The target was an HMG box domain-containing protein from Rhizophagus: MNININDINDDVDALNQEIANGPPLFPAPNIIPELITAQFTRRKCSRGKRRINGYGLFKLFIISQTSANSRVAINKVAGDLWNSATPDNKQEYINLCSQIN

The starting antibody Fv, numbered sequentially along each chain, was: VH: EVQLQQSGPELVRPGASMKISCKASGYSFTFYQDNWVKQSHGKNLEWIGLINPLFNRTSYNQKFKGKATLTVDKSSSTAYMELLSLTSEDSAVYYCARIEFDFDGYRIFDYWGQGTTLTVSS VL: QAVVTQESALTTSPGETVTLTCRSSTGAVTTGQNANWVQEKPDHLFTGLIGGTSIRNPGVPARFSGSLIGDKAALTITGAQTEDEAIYFCALGISTRTVFGGGTKLTVL

Co-folded model of the target and the binder:
Amino acid sequence: MNININDINDDVDALNQEIANGPPLFPAPNIIPELITAQFTRRKCSRGKRRINGYGLFKLFIISQTSANSRVAINKVAGDLWNSATPDNKQEYINLCSQIN
Amino acid sequence: EVQLQQSGPELVRPGASMKISCKASGYSFTFYQDNWVKQSHGKNLEWIGLINPLFNRTSYNQKFKGKATLTVDKSSSTAYMELLSLTSEDSAVYYCARIEFDFDGYRIFDYWGQGTTLTVSS
Amino acid sequence: QAVVTQESALTTSPGETVTLTCRSSTGAVTTGQNANWVQEKPDHLFTGLIGGTSIRNPGVPARFSGSLIGDKAALTITGAQTEDEAIYFCALGISTRTVFGGGTKLTVL
Repeated sequence: MNININDINDDVDALNQEIANGPPLFPAPNIIPELITAQFTRRKCSRGKRRINGYGLFKLFIISQTSANSRVAINKVAGDLWNSATPDNKQEYINLCSQIN
Repeated sequence: EVQLQQSGPELVRPGASMKISCKASGYSFTFYQDNWVKQSHGKNLEWIGLINPLFNRTSYNQKFKGKATLTVDKSSSTAYMELLSLTSEDSAVYYCARIEFDFDGYRIFDYWGQGTTLTVSS
Repeated sequence: QAVVTQESALTTSPGETVTLTCRSSTGAVTTGQNANWVQEKPDHLFTGLIGGTSIRNPGVPARFSGSLIGDKAALTITGAQTEDEAIYFCALGISTRTVFGGGTKLTVL
């Protein structure tokens, strides 16, 4: 694997900048269920119904509001932000999953 | 039916600017990212950038910063790309394309506009 | 300045199976690069076929499939048809950017 570590760090910095310039990730925006439902209607028909957890929903929101198209940077940034979030902030995303699932 | 309808072909002089439109129909425009792609010499594709209409946020390929400006008009479900300071190097076919997300969050190019041919006379 | 490389041309016949590949200069293509395959037919008719490495878009014929083979993304057409004659582009997510390959001209004779 010839992944350049400096390129990964630059990608993380760029993604963090996009997130900082966007809407707050916490508290969880109420638009999330509408956003995800709009985008996934076709996929439900073609893939069957899927359950999503709070972290999964959090990561989808980050992906939907940013330009990142590589999972390495997304997984790093989303994971770090989720792991540093308070239990109450995480619970907001968990509660929103019931509206989607 | 999802459709992306682009504006017609353009012939422009060097140094001018021009704006390409991409009118979307058949889906909830604000919830999907709109991408722009340049096709040079009928073959080579280059990603120009994208715009997220929900938050009016743009991201550009560094090569096209200062050349392209992406905007949207949510009320008309239309995305725009303005190209500045045109030269013969900008002669190409330009496409808008929709990004859909699968349930795992992968970005998927699904629907493309018909292309807009730009000819910059030298 | 990642480079995405595809075969420039391939020839096949109706009913045959053909595989197109997509390689990245930055390393092995994994699911993390979110390979997309796009078909261009005459008169600039672009259709998204596959994204997320292997996920077929609605309405795309089942003969098209996506996978990873070794260090590359692959598009396989099982039972090629004459209407599959087209140019096929892969696109890889590298960083916050989408990088297109040079395209493969598929001829079906």

All structures were modelled, and whether a change strengthened, weakened or preserved binding was decided by calculation rather than measurement.

## Trial 1

Heavy Gln33, hydrogen-bonded to the backbone of target Ser64 and Thr66, was changed to Asp, and heavy Tyr106, resting against target Arg71, to Asn. The pair was predicted to be tolerated, and the starting design remained the parent sequence. Both shorter side chains only grazed the target, suggesting that neither original contact was essential.

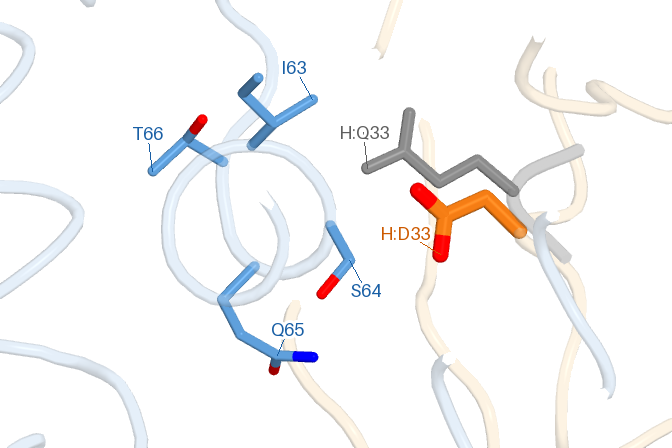
Heavy Gln33 to Asp beside target Ile63 to Thr66, with the old side chain gray, the new one orange and the target blue. Only one of the repeated predictions is pictured each time, with dashes for its possible hydrogen bonds; the description keeps to bonds found in a majority of the models.

## Trial 2

Heavy Gln33 went to Phe, light Gly32 to Asp and light Asn34 to Gln. The glycine had shared a backbone hydrogen bond with target Arg71, and the asparagine had bonded to target Asn69.

This combination was predicted to improve binding and became the parent sequence. Phe33 lay against target Ser64 and Thr66, while Gln34 reached the backbone of target Asn69. Asp32 bonded to target Ser70 and the backbone of Arg71 and Val72. Carboxylates suit the exposed NH groups at the start of a helix, a plausible benefit here, though no change was tested alone.

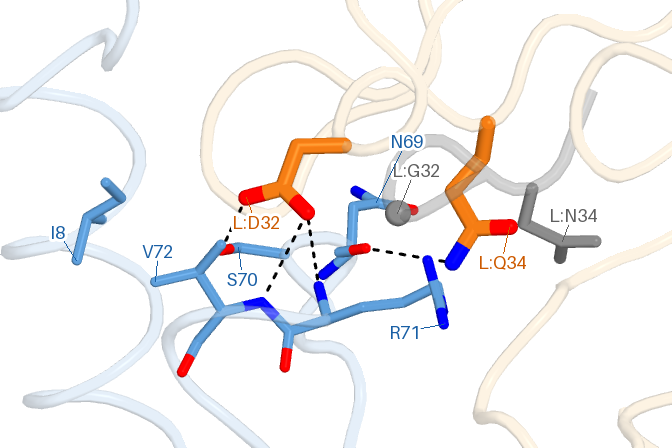
Light Gly32 to Asp and Asn34 to Gln near target Asn69 to Val72.

## Trial 3

Heavy Glu100, salt-bridged to target Arg42 and Arg43, became Val. Heavy Tyr106 to His and light Asp32 to Gly altered two residues bonded to target Arg71. The calculation disfavored this set, and it was dropped. The antibody shifted, and although Val100 and His106 still touched the target, the salt bridges and all three positions' hydrogen bonds were gone. Any of these losses could have mattered.

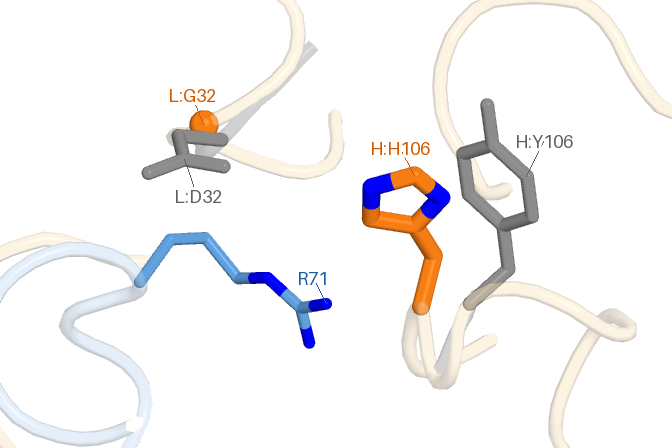
Light Asp32 to Gly and heavy Tyr106 to His near target Arg71, with the old binder superimposed on the new pose.

## Trial 4

The changes were heavy Ile99 to Leu, light Gln33 to Asn and light Thr98 to Trp. Gln33 had brushed target Asp7, and the others had no consistent contact.

Predicted to be advantageous, all three entered the parent sequence. Asn33 met target Ile5 and bonded to Asn6, Trp98 leaned on target Asn69, and Leu99 remained out of contact. The added light-chain contacts probably helped.

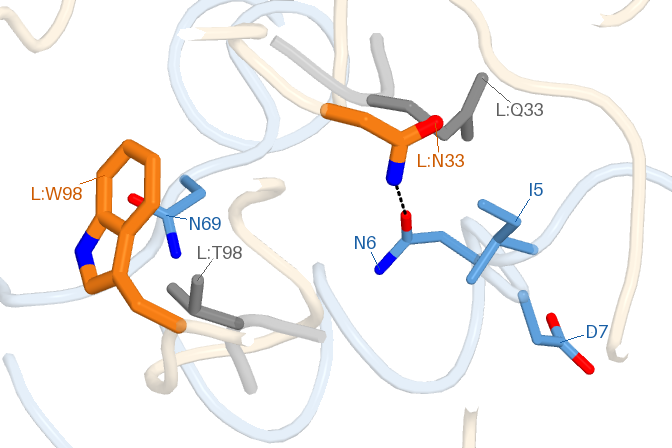
Light Gln33 to Asn and Thr98 to Trp with target Ile5, Asn6, Asp7 and Asn69.

## Trial 5

Heavy Tyr32 went to Trp, heavy Arg57 to Ser and heavy Phe101 to Ile. Tyr32 had bonded to target Arg42, Arg57 to target Glu18 and Gln65, and Phe101 had nestled among target Leu35, Leu60, Ile63 and Ser64.

Together they were predicted to impair binding and were discarded. Trp32 and Ser57 made only glancing contact, and Ile101 no longer packed against either leucine. Poorer filling of this hydrophobic patch was one likely cost.

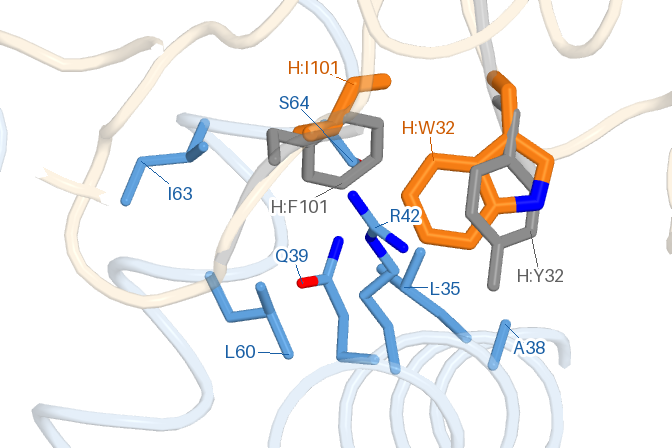
Heavy Phe101 to Ile and Tyr32 to Trp among target Leu35, Gln39, Arg42, Leu60 and Ile63.

## Trial 6

Heavy Asp102 became Glu, light Gly27 became Ile and light Gly93 became Arg. The originals had loosely approached the target near Arg43, Ile3 and Asn69, respectively.

The set was predicted to be severely damaging and was rejected. Yet Glu102 formed a salt bridge with target Arg43, and Arg93 another with target Asp11, while Ile27 added little. The contacts did not explain the result; replacing the glycines may have strained the light-chain loops.

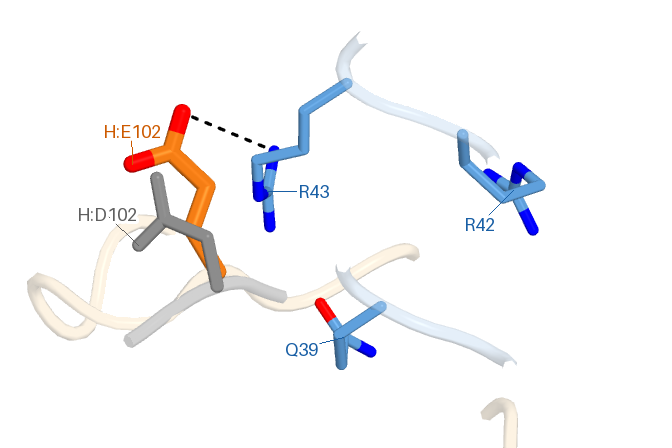
Heavy Asp102 to Glu beside target Gln39, Arg42 and Arg43.

## Trial 7

Heavy Arg107, bonded to the backbone of target Thr66 and Ala68, was changed to Asn. Light Asn33, which contacted target Ile5 and Asn6, became Ser. The calculation strongly disfavored the pair, leaving the parent sequence in place. Both sets of contacts vanished and the antibody shifted. Asn was probably too short to reach the carbonyls that Arg had held, though Ser33 may have shared the blame.

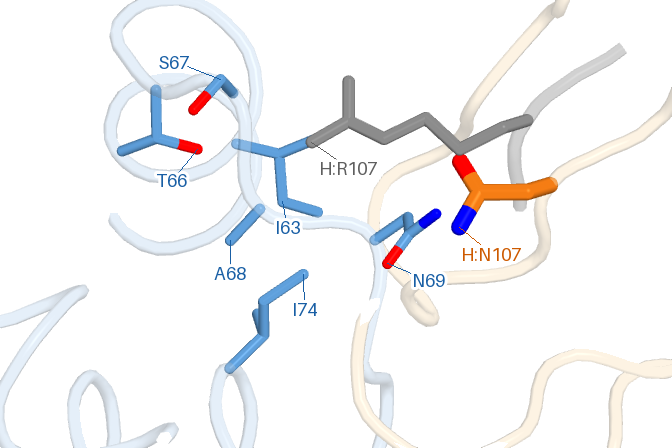
Heavy Arg107 to Asn near target Ile63 and Thr66 to Asn69.

## Trial 8

Light Thr31, with no lasting target contact, went to Asp, and light Arg97, whose backbone bonded to target Asn69, to Thr. Predicted binding was essentially unchanged, and neither was kept. Asp31 stayed clear of the target and Thr97 retained the bond, which apparently did not need the arginine side chain.

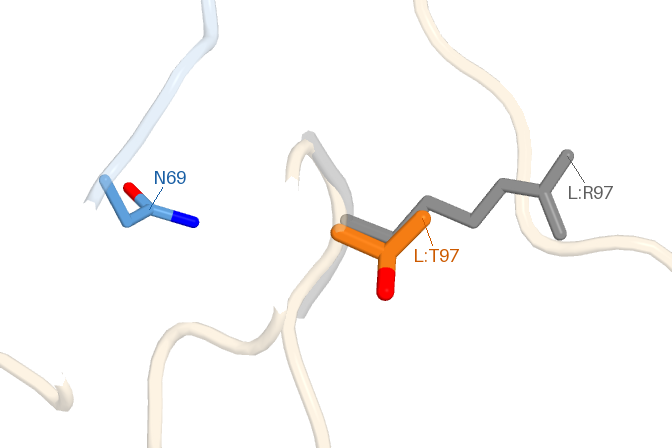
Light Arg97 to Thr beside target Asn69.

## Trial 9

Light Arg97 to Thr was next paired with light Val29 to Ile, at a position that skimmed target Ile5. These changes were predicted to be tolerated, and the parent sequence stood. The backbone bond survived again, and the extra carbon of Ile29 gained no real packing.

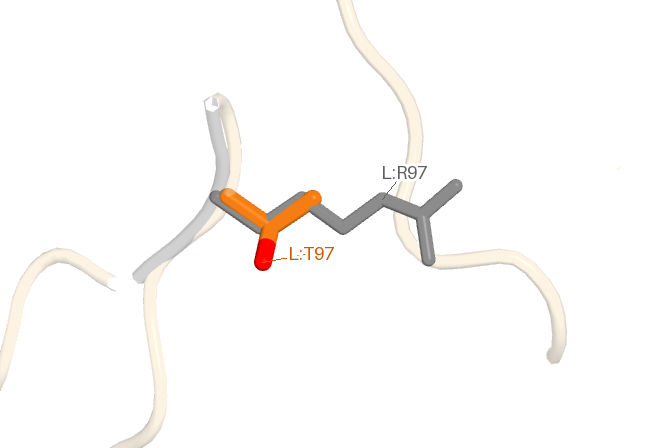
Light Arg97 to Thr, with no target residue near enough to draw.

## Trial 10

Heavy Tyr106 to His and light Asp32 to Gly, both at target Arg71, were combined with light Asn33 to Gln, at target Ile5 and Asn6. The trio was predicted to impair binding and was set aside. His106 kept its packing, but the hydrogen bonds of all three positions disappeared, and other light-chain contacts with target Ile3 and Ile5 loosened. Because Tyr106 had proved replaceable in trial 1, the light-chain changes were the likelier cause.

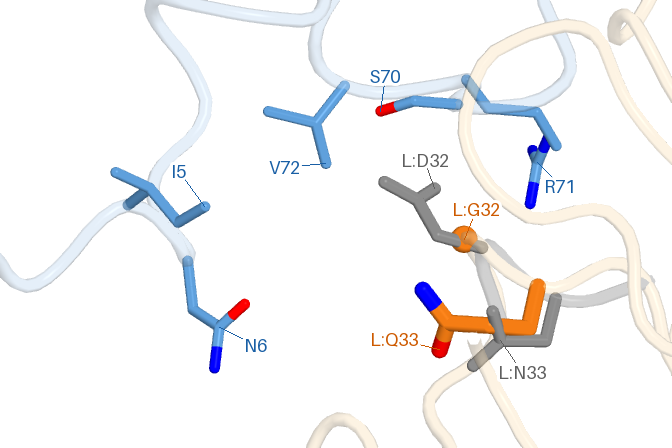
Light Asp32 to Gly and Asn33 to Gln with target Ile5, Asn6 and Ser70 to Val72.

## Trial 11

Heavy Tyr32, bonded to target Arg42, became Trp, and light Ile94, touching target Ile5, became Asn. The calculation showed no clear preference, so neither was adopted. Trp32 settled against target Ala38 and Gln39, while Asn94 lost contact with Ile5. This suggested that the penalty in trial 5 had come mainly from replacing heavy Arg57 or Phe101.

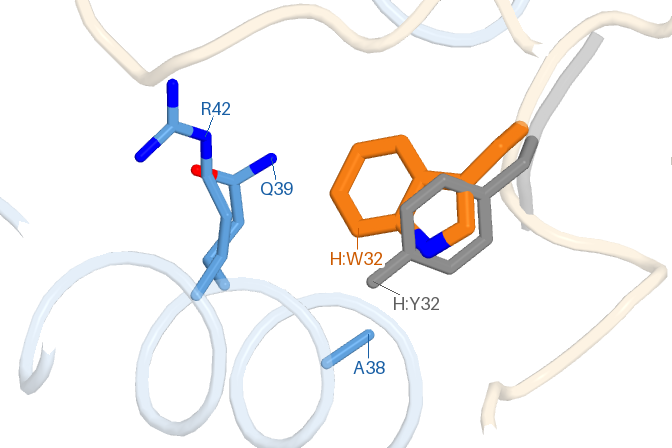
Heavy Tyr32 to Trp near target Ala38, Gln39 and Arg42.

## Trial 12

Heavy Tyr32 went to His, heavy Tyr106 to Arg and light Ile94 to Leu, at contacts with target Arg42, Arg71 and Ile5, respectively. The changes were predicted to be neutral and were not retained. His32 and Leu94 lost those contacts, and Arg106 lay against target Arg71 despite their like charges. All three positions therefore seemed permissive.

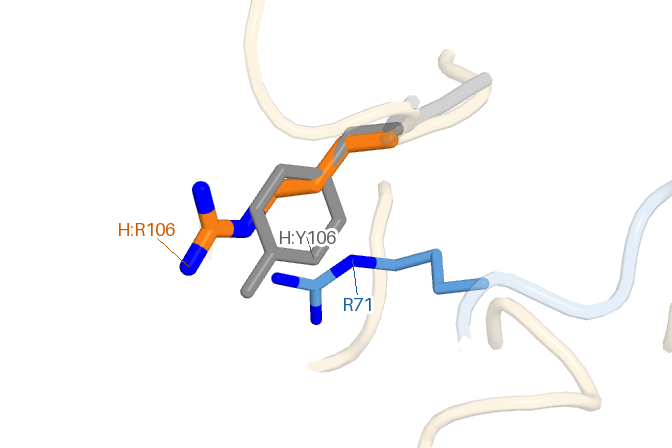
Heavy Tyr106 to Arg beside target Arg71.

## Trial 13

Heavy Glu100, salt-bridged to target Arg42, was changed to Tyr. Light Gln34 to Leu and light Arg97 to Lys replaced two partners of target Asn69. Binding was predicted to hold steady, and the parent sequence stayed. Tyr100 bonded to the backbone of target Gln39, Leu34 touched target Asn69 and Arg71, and Lys97 kept the backbone bond. New contacts may have offset the lost ones.

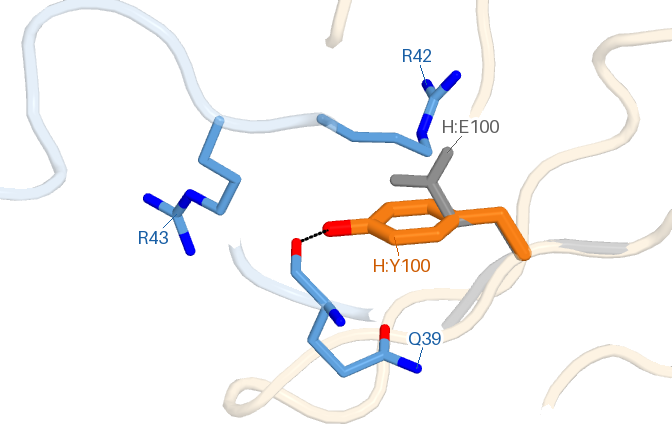
Heavy Glu100 to Tyr among target Gln39, Arg42 and Arg43.

## Trial 14

Heavy Glu100, still paired with target Arg42, became Val, and light Ser95, bonded through its backbone to target Asn69, became Gly. The calculation favored this pair, which joined the parent sequence. Gly95 preserved the backbone bonds. Val100 made little contact, but heavy Phe31 and Tyr32 gained hydrogen bonds to target Gln39 and Ala38. The salt bridge was evidently dispensable, and the smaller side chains perhaps allowed a better fit.

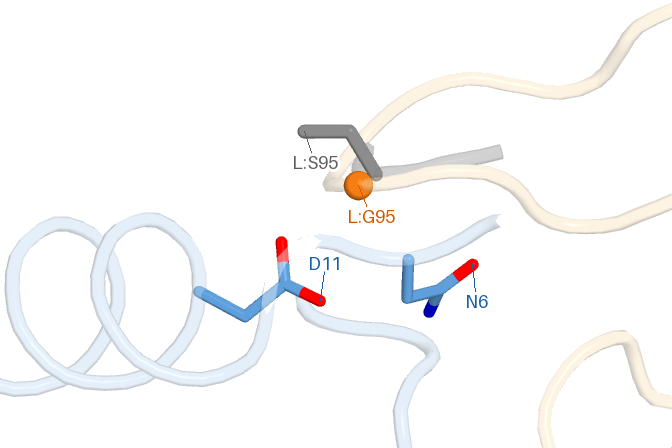
Light Ser95 to Gly near target Asn6 and Asp11.

## Trial 15

Heavy Arg57 went to Tyr, heavy Gly105 to Ser and light Ile94 to Leu. Arg57 had bonded to the backbone of target Asn21, the Gly105 backbone to target Arg71, and Ile94 had touched target Ile5.

These changes were predicted to impair binding sharply and were abandoned. Tyr57 bonded to target Glu18 and Ser67, but the antibody shifted, Ser105 lacked the backbone bond, and heavy Phe31 and Tyr32 lost their recent gains. Since Leu94 had been tolerated earlier, one or both heavy-chain changes were probably responsible.

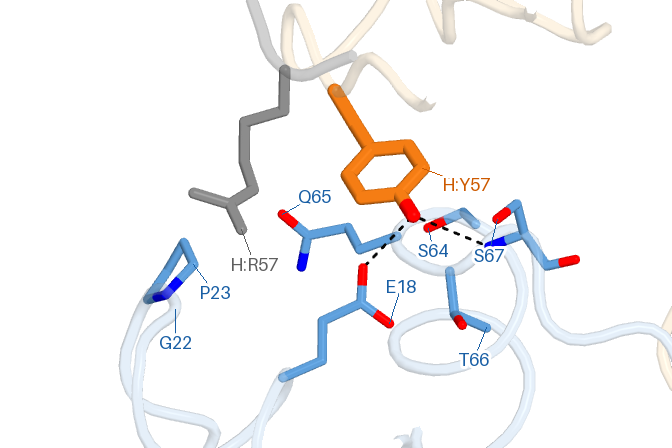
Heavy Arg57 to Tyr near target Glu18, Gly22, Pro23 and Ser64 to Ser67.

## The final design

The best design, from trial 14, combined heavy Phe33, Leu99 and Val100 with light Asp32, Asn33, Gln34, Gly95 and Trp98. It was predicted to bind far better than the starting antibody: VH: EVQLQQSGPELVRPGASMKISCKASGYSFTFYFDNWVKQSHGKNLEWIGLINPLFNRTSYNQKFKGKATLTVDKSSSTAYMELLSLTSEDSAVYYCARLVFDFDGYRIFDYWGQGTTLTVSS VL: QAVVTQESALTTSPGETVTLTCRSSTGAVTTDNQANWVQEKPDHLFTGLIGGTSIRNPGVPARFSGSLIGDKAALTITGAQTEDEAIYFCALGIGTRWVFGGGTKLTVL

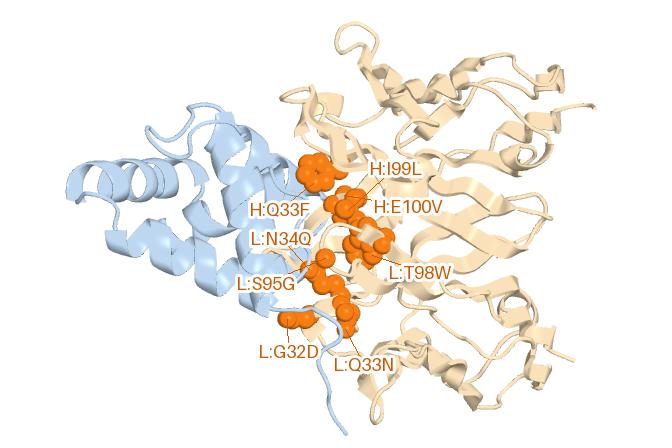
The final complex, with the target pale blue, the antibody pale orange and the changed side chains as orange spheres.

The predictions favored a close hold on target Ile63 to Val72, much of it through the target's backbone. This came from a long hydrogen-bond donor at heavy Arg107, a short carboxylate at light Asp32, and aromatic packing by heavy Phe33 and light Trp98. Heavy Phe101 covered the hydrophobic patch around target Leu60, and light Asn33 engaged the target's N-terminus. Heavy Phe103 and Asp104, beside target Arg50, were never varied. Most changes came in groups, so individual roles remained inferences.

Heavy positions 32 and 106 and light positions 94 and 97 accepted varied side chains, and salt bridges were an unreliable guide despite the target's many arginines. The calculations disfavored combinations that shortened heavy Phe101 or Arg107, replaced heavy Arg57, light Asp32 or light Asn33, or added side chains at heavy Gly105 or light Gly27 and Gly93.